The target is sulfite reductase from Hyphomicrobiaceae, in a sequence that may be only one domain of the protein.

Target sequence: MPNIITANLLRTGDVVYFAGLNNWVREIGDATVAKDKDELSELEKTAQRDVESQRVISVYAMDVELVDGRPEPRSVRERIRAALGPSV

Starting binder, a 94-residue minibinder and the first reference: SKEKAKRLKKYVEKAVDRDVKYAKSLNLNDEERLKVASYLAEDLLMNVKGYIIGNGIPGGRELFYENLKEIYEKSKDPLVKQFVKISMEKLKAQ

Here is the predicted structure of the unmutated complex.
Amino acid sequence: MPNIITANLLRTGDVVYFAGLNNWVREIGDATVAKDKDELSELEKTAQRDVESQRVISVYAMDVELVDGRPEPRSVRERIRAALGPSV
Amino acid sequence: SKEKAKRLKKYVEKAVDRDVKYAKSLNLNDEERLKVASYLAEDLLMNVKGYIIGNGIPGGRELFYENLKEIYEKSKDPLVKQFVKISMEKLKAQ
């Protein structure tokens, strides 16, 4: 099952998606995809560094499906989260 | 501080407005509305947690709850009241 990592930015509270260390994107389709558990473990370790440096909070892995090679939400909860704009 | 509390209140008000407008755009029946409101409430709590921690707001969680309570008490919109009540329940459960 492909996975991506999502979190909330500190200070703004915005929903973001992990695309590399210090690189959190607002568009789910631009997130780095882990294709298996080993890749996910490595992504989680890297993303945790941004938690430790107080860039993001509430980091978790979420299931996605790949549509034309880009990640899309599989659940209603994650679709809603991805659809909302920046926090205010 | 009083300034940080004021900013948080404005943030909460705007975020609630955003979420209710989103829910209204979906033209949901009653069952769908409750499900979507629950997901939006979870997202709101995560948004505000990031804001509170990132801006260093003392007593921010308690202020958040009071902001929701005030919106609930003052609003005449049943969808706003429903959403805020769900959000308050989830916040208390944390």

Every structure and every outcome below was computed by a structure prediction model, and none has been tested at the bench.

The first step made one change in the binder's helix 2, Y51W, and predicted binding became far weaker. The reference was kept. Tyr51 had made only slight contact with target Arg11 and Gly13. Trp51 lay against target Arg11 and Thr12, and its side chain hydrogen-bonded to the backbone of Arg11. Elsewhere, binder Tyr11 lost its hydrogen bond to target Ser87. The local contacts grew, so they do not explain the drop; the bulkier ring may have cost fit elsewhere.

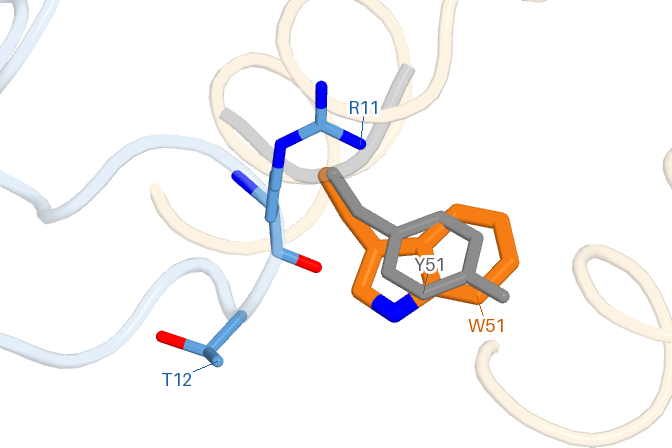
Y51W, with the old side chain in gray, the new one in orange, and target Arg11 and Thr12 in blue. Throughout, dashed lines are the polar contacts of just the one model drawn; the description keeps to bonds found in a majority of the models.

The next step paired two changes in helix 2, E42D + N47Y. The double variant was predicted to bind far more weakly, and the reference stood. Glu42 had formed a salt bridge with target Arg77, which the shorter Asp42 failed to keep. Asn47 had hydrogen-bonded to the backbone of target Gly13 and to Ser87; Tyr47 instead lay against Val15 and Pro86 and hydrogen-bonded to the backbone of Leu84. Binder Asp43 also switched its salt bridge from target Arg81 to Arg77. The lost charge pairing at 42 may have contributed, but the two changes cannot be separated.

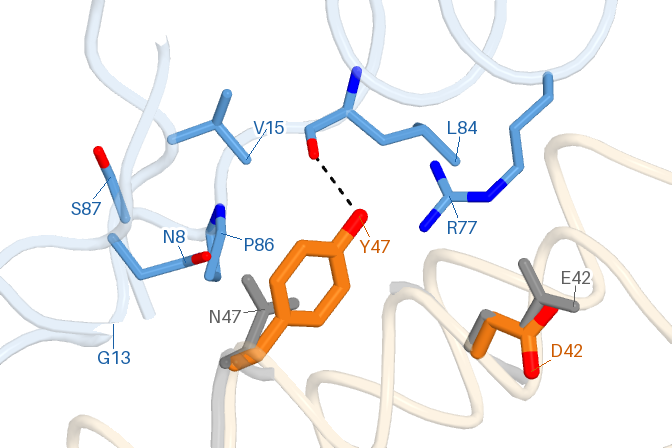
E42D and N47Y, shown with target Asn8, Gly13, Val15, Arg77, Leu84, Pro86 and Ser87.

L40M + V84A came next, one change in helix 2 and one in helix 4. Predicted affinity was higher, and the pair was carried forward into a new reference. Leu40 had rested against target Ile80 and Leu84; Met40 kept only Leu84. Binder residue 84 had no steady contact with the target before or after. Arg18 gained contact with target Val88, while Met46 lost Asn8. This mixed exchange does not account for the gain, and neither change can claim it alone.

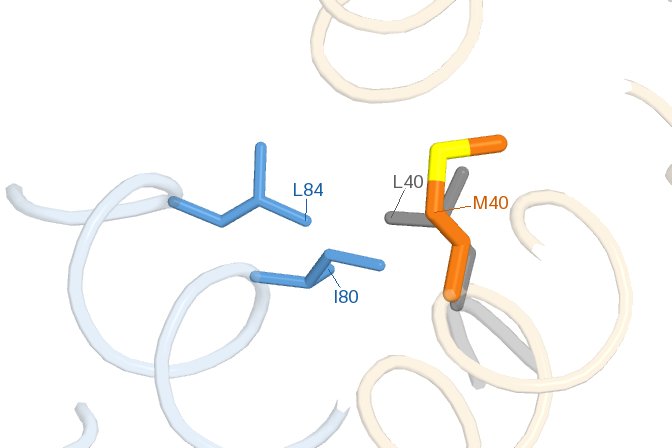
L40M beside target Ile80 and Leu84.

R18N + K49L then altered helix 1 and helix 2 together, and the prediction was far weaker binding. Neither change was kept. In the reference, Arg18 lay along target Leu84 and Val88, and Lys49 sat against Ile57. The model could not place the variant on the target with confidence, so its new contacts cannot be read. Asn is shorter than Arg and carries no charge, which may have cost reach at position 18, though the replacement of Lys49 could be equally to blame.

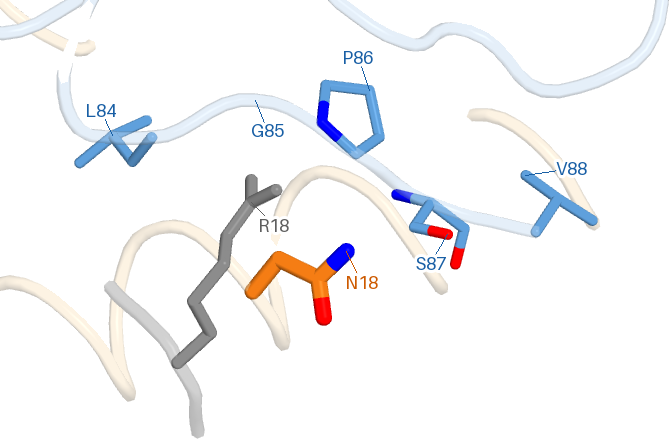
R18N, with target Leu84, Gly85, Pro86, Ser87 and Val88.

A single change in helix 2 followed, N47R. The variant was predicted to bind more tightly and became the reference. Asn47 had been hydrogen-bonded through its side chain to the backbone of target Gly13. Arg47 gave up that bond and lay against Gly13 instead. The longer side chain probably covered more of the target surface, enough to make up for the lost hydrogen bond.

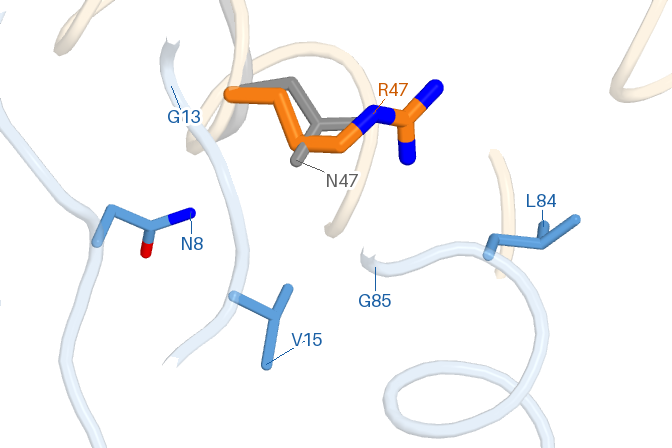
N47R near target Asn8, Gly13, Val15, Leu84 and Gly85.

With R18D + Y39Q, in helices 1 and 2, predicted binding was far weaker, so the reference did not move. Arg18 had hydrogen-bonded to the backbone of target Leu84 and Pro86 while covering Leu84 and Val88. Asp18 kept only a faint contact with Ser87, probably because it is much shorter. Gln39 still met target Arg77 and Ile80 but lost Val76, which Tyr39 had also covered. Binder Lys14 lost Val88 as well. The larger visible loss was at 18, but the pair does not assign the blame.

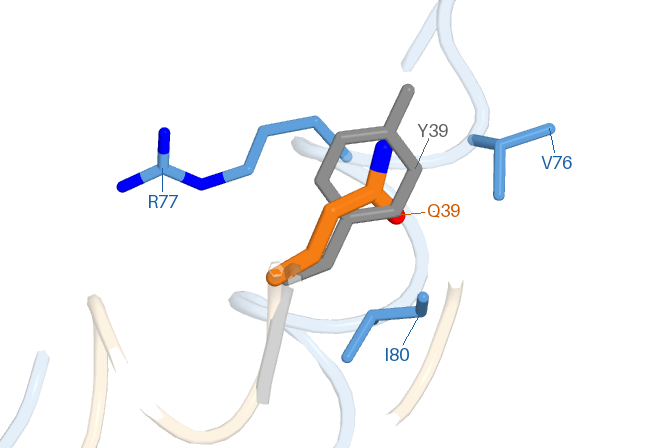
Y39Q against target Val76, Arg77 and Ile80.

A15F, in helix 1, left predicted affinity about where it was, and the reference was retained. Ala15 had touched target Val88; Phe15 found no steady partner on the target. Meanwhile binder Arg47 gained a hydrogen bond to the backbone of target Leu84, which may have offset the loss. A large aromatic ring here was tolerated without being useful.

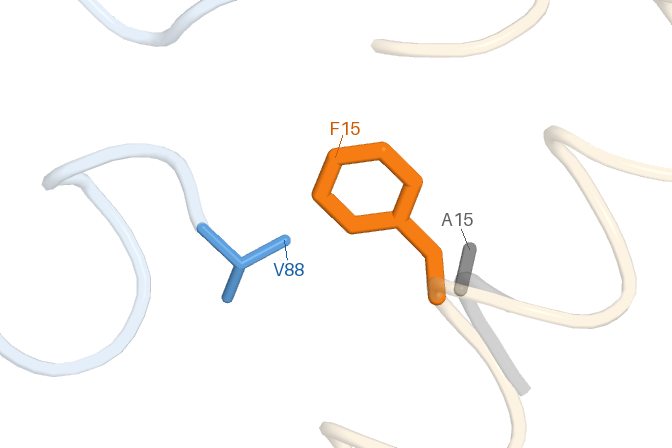
A15F, with target Val88.

K49R, in helix 2, was also nearly neutral: predicted binding was about the same, and Lys49 stayed in the reference. Both side chains lay against target Ile57, and Arg49 added a hydrogen bond to Ser58. Lys and Arg are both long and positively charged, which probably explains why the exchange mattered so little. The extra hydrogen bond brought no clear predicted benefit.

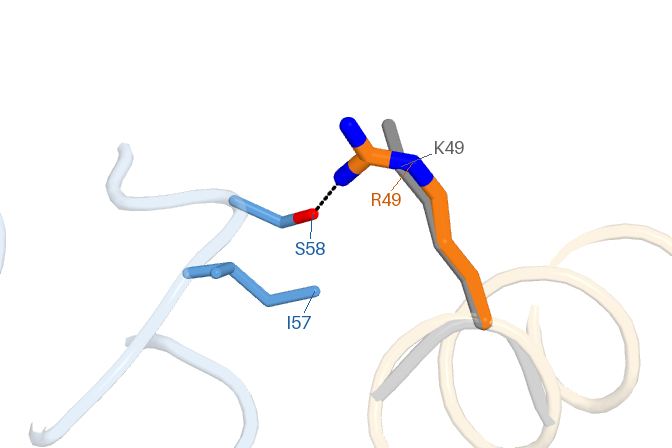
K49R, with target Ile57 and Ser58.

The following step joined R18P in helix 1 to D43R in helix 2. Its predicted affinity was far lower, and both changes were dropped. Pro18 had no steady contact with the target, so the hydrogen bonds and packing of Arg18 were gone. Asp43 had formed salt bridges with target Arg77 and Arg81. Arg43 reached Val15, Arg81 and Leu84 and hydrogen-bonded to the backbone of Arg81 and Leu84, yet it put a positive charge near two others. That repulsion may have hurt, alongside the loss at 18.

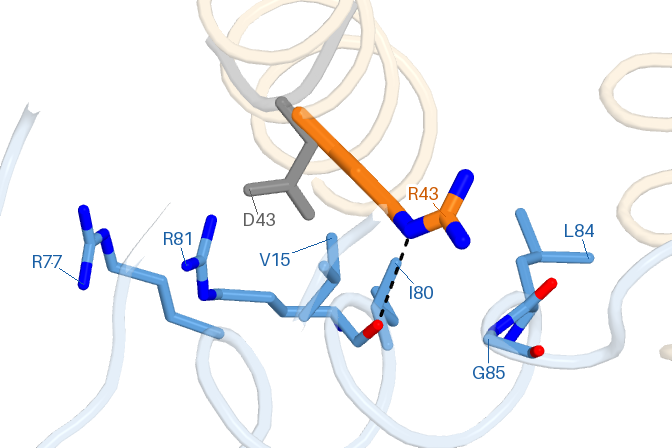
D43R among target Val15, Arg77, Ile80, Arg81, Leu84 and Gly85.

K49H + G54V changed two residues of helix 2. Binding was predicted to be far weaker, and the reference remained. Lys49 had covered target Ile57, while Gly54 had only light contact with Leu10 and Arg11. The model gave no trustworthy placement for the variant, so the contacts of His49 and Val54 are unknown. Val is bulkier than Gly and may have crowded the target there, but the shorter His49 is just as open to suspicion.

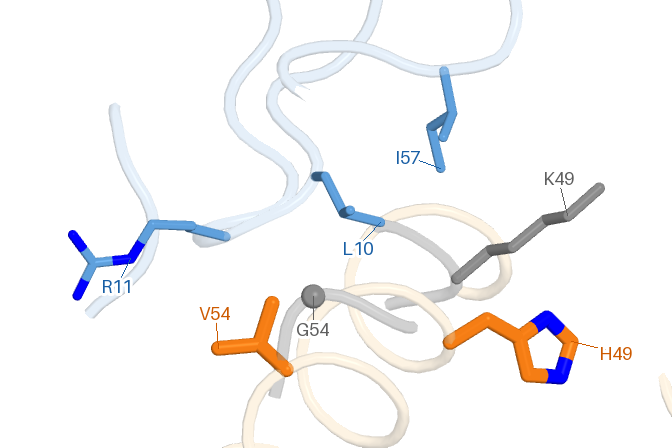
K49H and G54V, with target Leu10, Arg11 and Ile57.

Y22W + G50N touched helices 1 and 2, and the pair was predicted to bind far more weakly. The reference was unchanged. Tyr22 had sat against target Ile80, Ala83 and Leu84, and Gly50 had shared a backbone-to-backbone hydrogen bond with target Arg11. Again the variant's position on the target was too uncertain to interpret. Asn50 placed a polar side chain where Gly had none, so close to the target that it may not have fitted; Trp22 could also have been at fault.

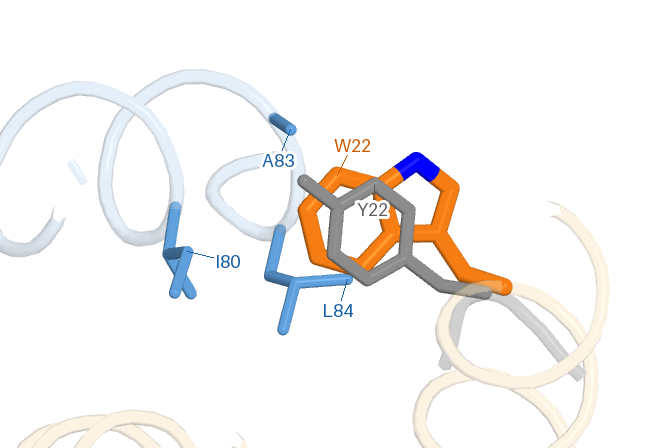
Y22W laid onto the earlier design's pose, with target Ile80, Ala83 and Leu84.

A15S + G50R, again in helices 1 and 2, gave far weaker predicted binding and was set aside. Ala15 had met target Val88, and Gly50 had kept its backbone hydrogen bond with Arg11. No reliable arrangement of the variant emerged. Ser is close to Ala in size, so the long Arg50 is the likelier source of trouble, but this step did not test either change alone.

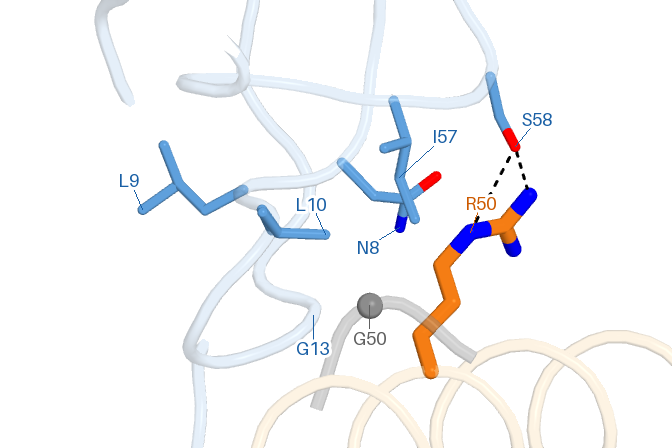
G50R, with target Asn8, Leu9, Leu10, Gly13, Ile57 and Ser58.

Y22Q, in helix 1, was made by itself, and predicted affinity fell far below the reference, which was kept. Tyr22 had pressed against target Ile80, Ala83 and Leu84; Gln22 only grazed all three. Tyr39 lost Val76 and Ile80, and Lys14 lost Val88. New contacts from Arg18 to the backbone of Gly85, Met40 to Ile80 and Arg47 to Leu84 did not compensate. Gln is polar and has no aromatic ring, a likely handicap against this mostly hydrophobic patch.

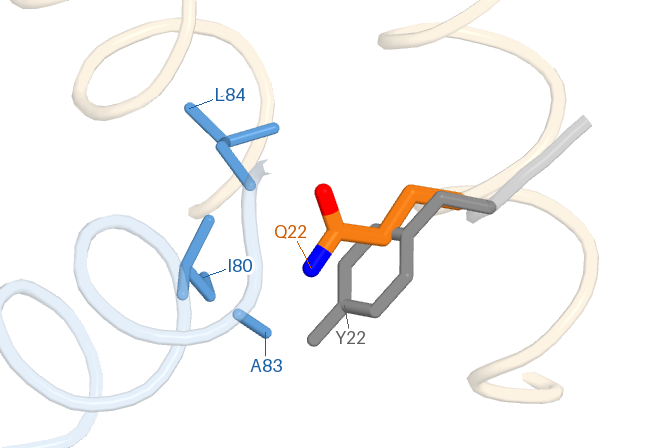
Y22Q, with target Ile80, Ala83 and Leu84.

M46L + G50A, both in helix 2, produced stronger predicted binding, and the two changes entered the reference. Met46 had lain against target Tyr60; Leu46 made only light contact with Asn8, Ser58, Arg77 and Arg81. At position 50, the backbone hydrogen bond with target Arg11 was no longer seen, but Ala50 rested against Asn8 and Ile57. The small methyl group may have filled space that Gly left open. The gain belongs to the pair, since neither change was tried alone.

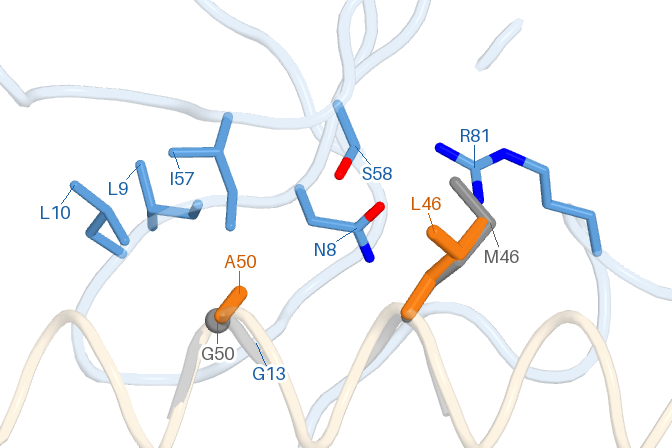
M46L and G50A, with target Asn8, Leu9, Leu10, Gly13, Ile57, Ser58 and Arg81.

D43E + I53A changed helix 2 at two points, with predicted affinity about equal to that of the reference, which was retained. Glu43 kept the salt bridges with target Arg77 and Arg81, as expected from its matching negative charge. Ile53 had covered target Leu10, whereas the smaller Ala53 made only slight contact with Leu10 and Ile57. The pair was tolerated, although opposing small effects could be hidden within it.

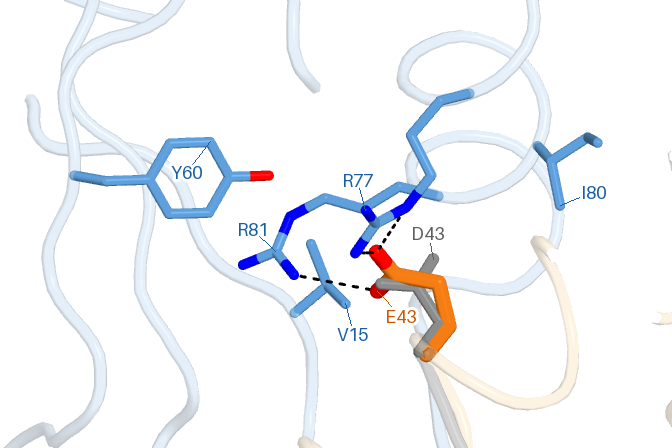
D43E, with target Val15, Tyr60, Arg77, Ile80 and Arg81.

Y22I + Y39E replaced a tyrosine in each of the first two helices. The outcome was far weaker predicted binding, and the reference held. Ile22 had only a slight contact with target Leu84, losing Ile80 and Ala83. Glu39 hydrogen-bonded to the backbone of Arg77 and stayed against that residue, but lost Val76 and Ile80. Tyr11 gained contact with Ser87, while Arg18 lost Val88 and exchanged its backbone partner Leu84 for Gly85. Ile is hydrophobic but smaller than Tyr, so it probably covered less of the patch; the share due to Glu39 is unknown.

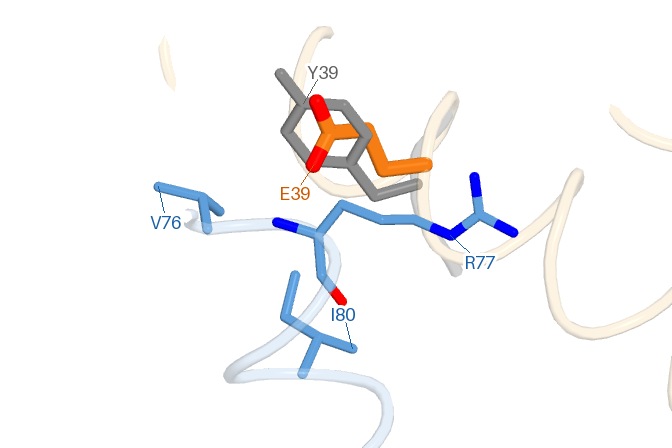
Y39E, with target Val76, Arg77 and Ile80.

Y11Q + A50Q, in helices 1 and 2, was predicted to bind far more weakly than the reference and was not carried forward. Tyr11 had hydrogen-bonded to the backbone of target Thr12 and covered Thr12 and Val88; Gln11 kept only a trace of contact with Val88. Gln50 met Gly13 and Ile57 but lost Asn8. Asp43 also lost its salt bridge with Arg81, and Lys49 lost Ile57. Losing the aromatic ring at 11 may have mattered, but the larger side chain at 50 arrived in the same step.

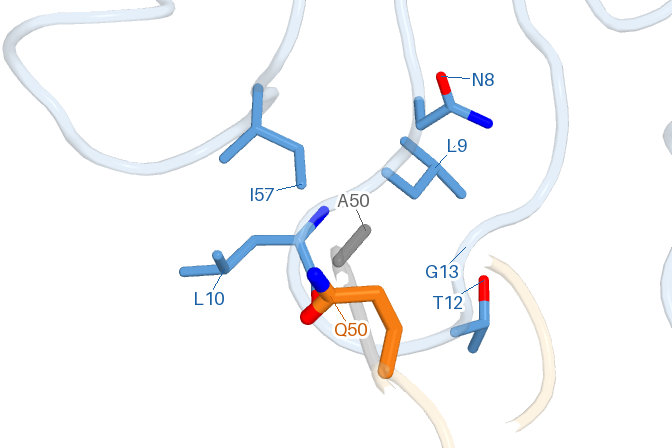
A50Q, with target Asn8, Leu9, Leu10, Thr12, Gly13 and Ile57.

The best design overall was the reference set by M46L + G50A, which also carried L40M, V84A and N47R. It was predicted to bind far more tightly than the starting binder, with a confidently modelled interface.

Final binder: SKEKAKRLKKYVEKAVDRDVKYAKSLNLNDEERLKVASYMAEDLLLRVKAYIIGNGIPGGRELFYENLKEIYEKSKDPLVKQFAKISMEKLKAQ

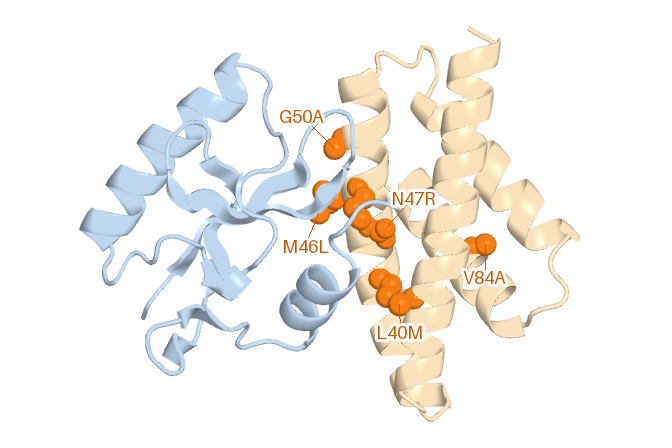
The whole final complex, with the target in pale blue, the binder in pale orange, and side chains that differ from the start as orange spheres.

The predictions favor a binder that lays helices 1 and 2 across the target's hydrophobic helix and the nearby loops. Tyr22 is the clearest anchor, covering target Ile80, Ala83 and Leu84: Gln alone was far weaker there, and Trp and Ile each failed in pairs. Tyr39 and Tyr11 also look worth keeping, though their replacements were tested only in company. Position 18 appears to want a long Arg that reaches the backbone near target Leu84 and Pro86; Asn, Asp and Pro all appeared in far weaker pairs.

Facing target Arg77 and Arg81, the predictions favor acids: Glu at 42, and Asp or Glu at 43. Arg served better than Asn at 47, and Lys or Arg both suited 49. Position 50 seems to want a small residue, with Ala in the improved pair and Asn, Arg and Gln only in far weaker ones. Position 15 tolerated Phe, so it offers some freedom. What to avoid is a polar replacement at Tyr22, a positive charge at 43, bulk at 50, and Trp at 51, where added contacts still came with much weaker predicted binding. The warnings at 43 and 50 remain tentative, because those changes were never tested alone.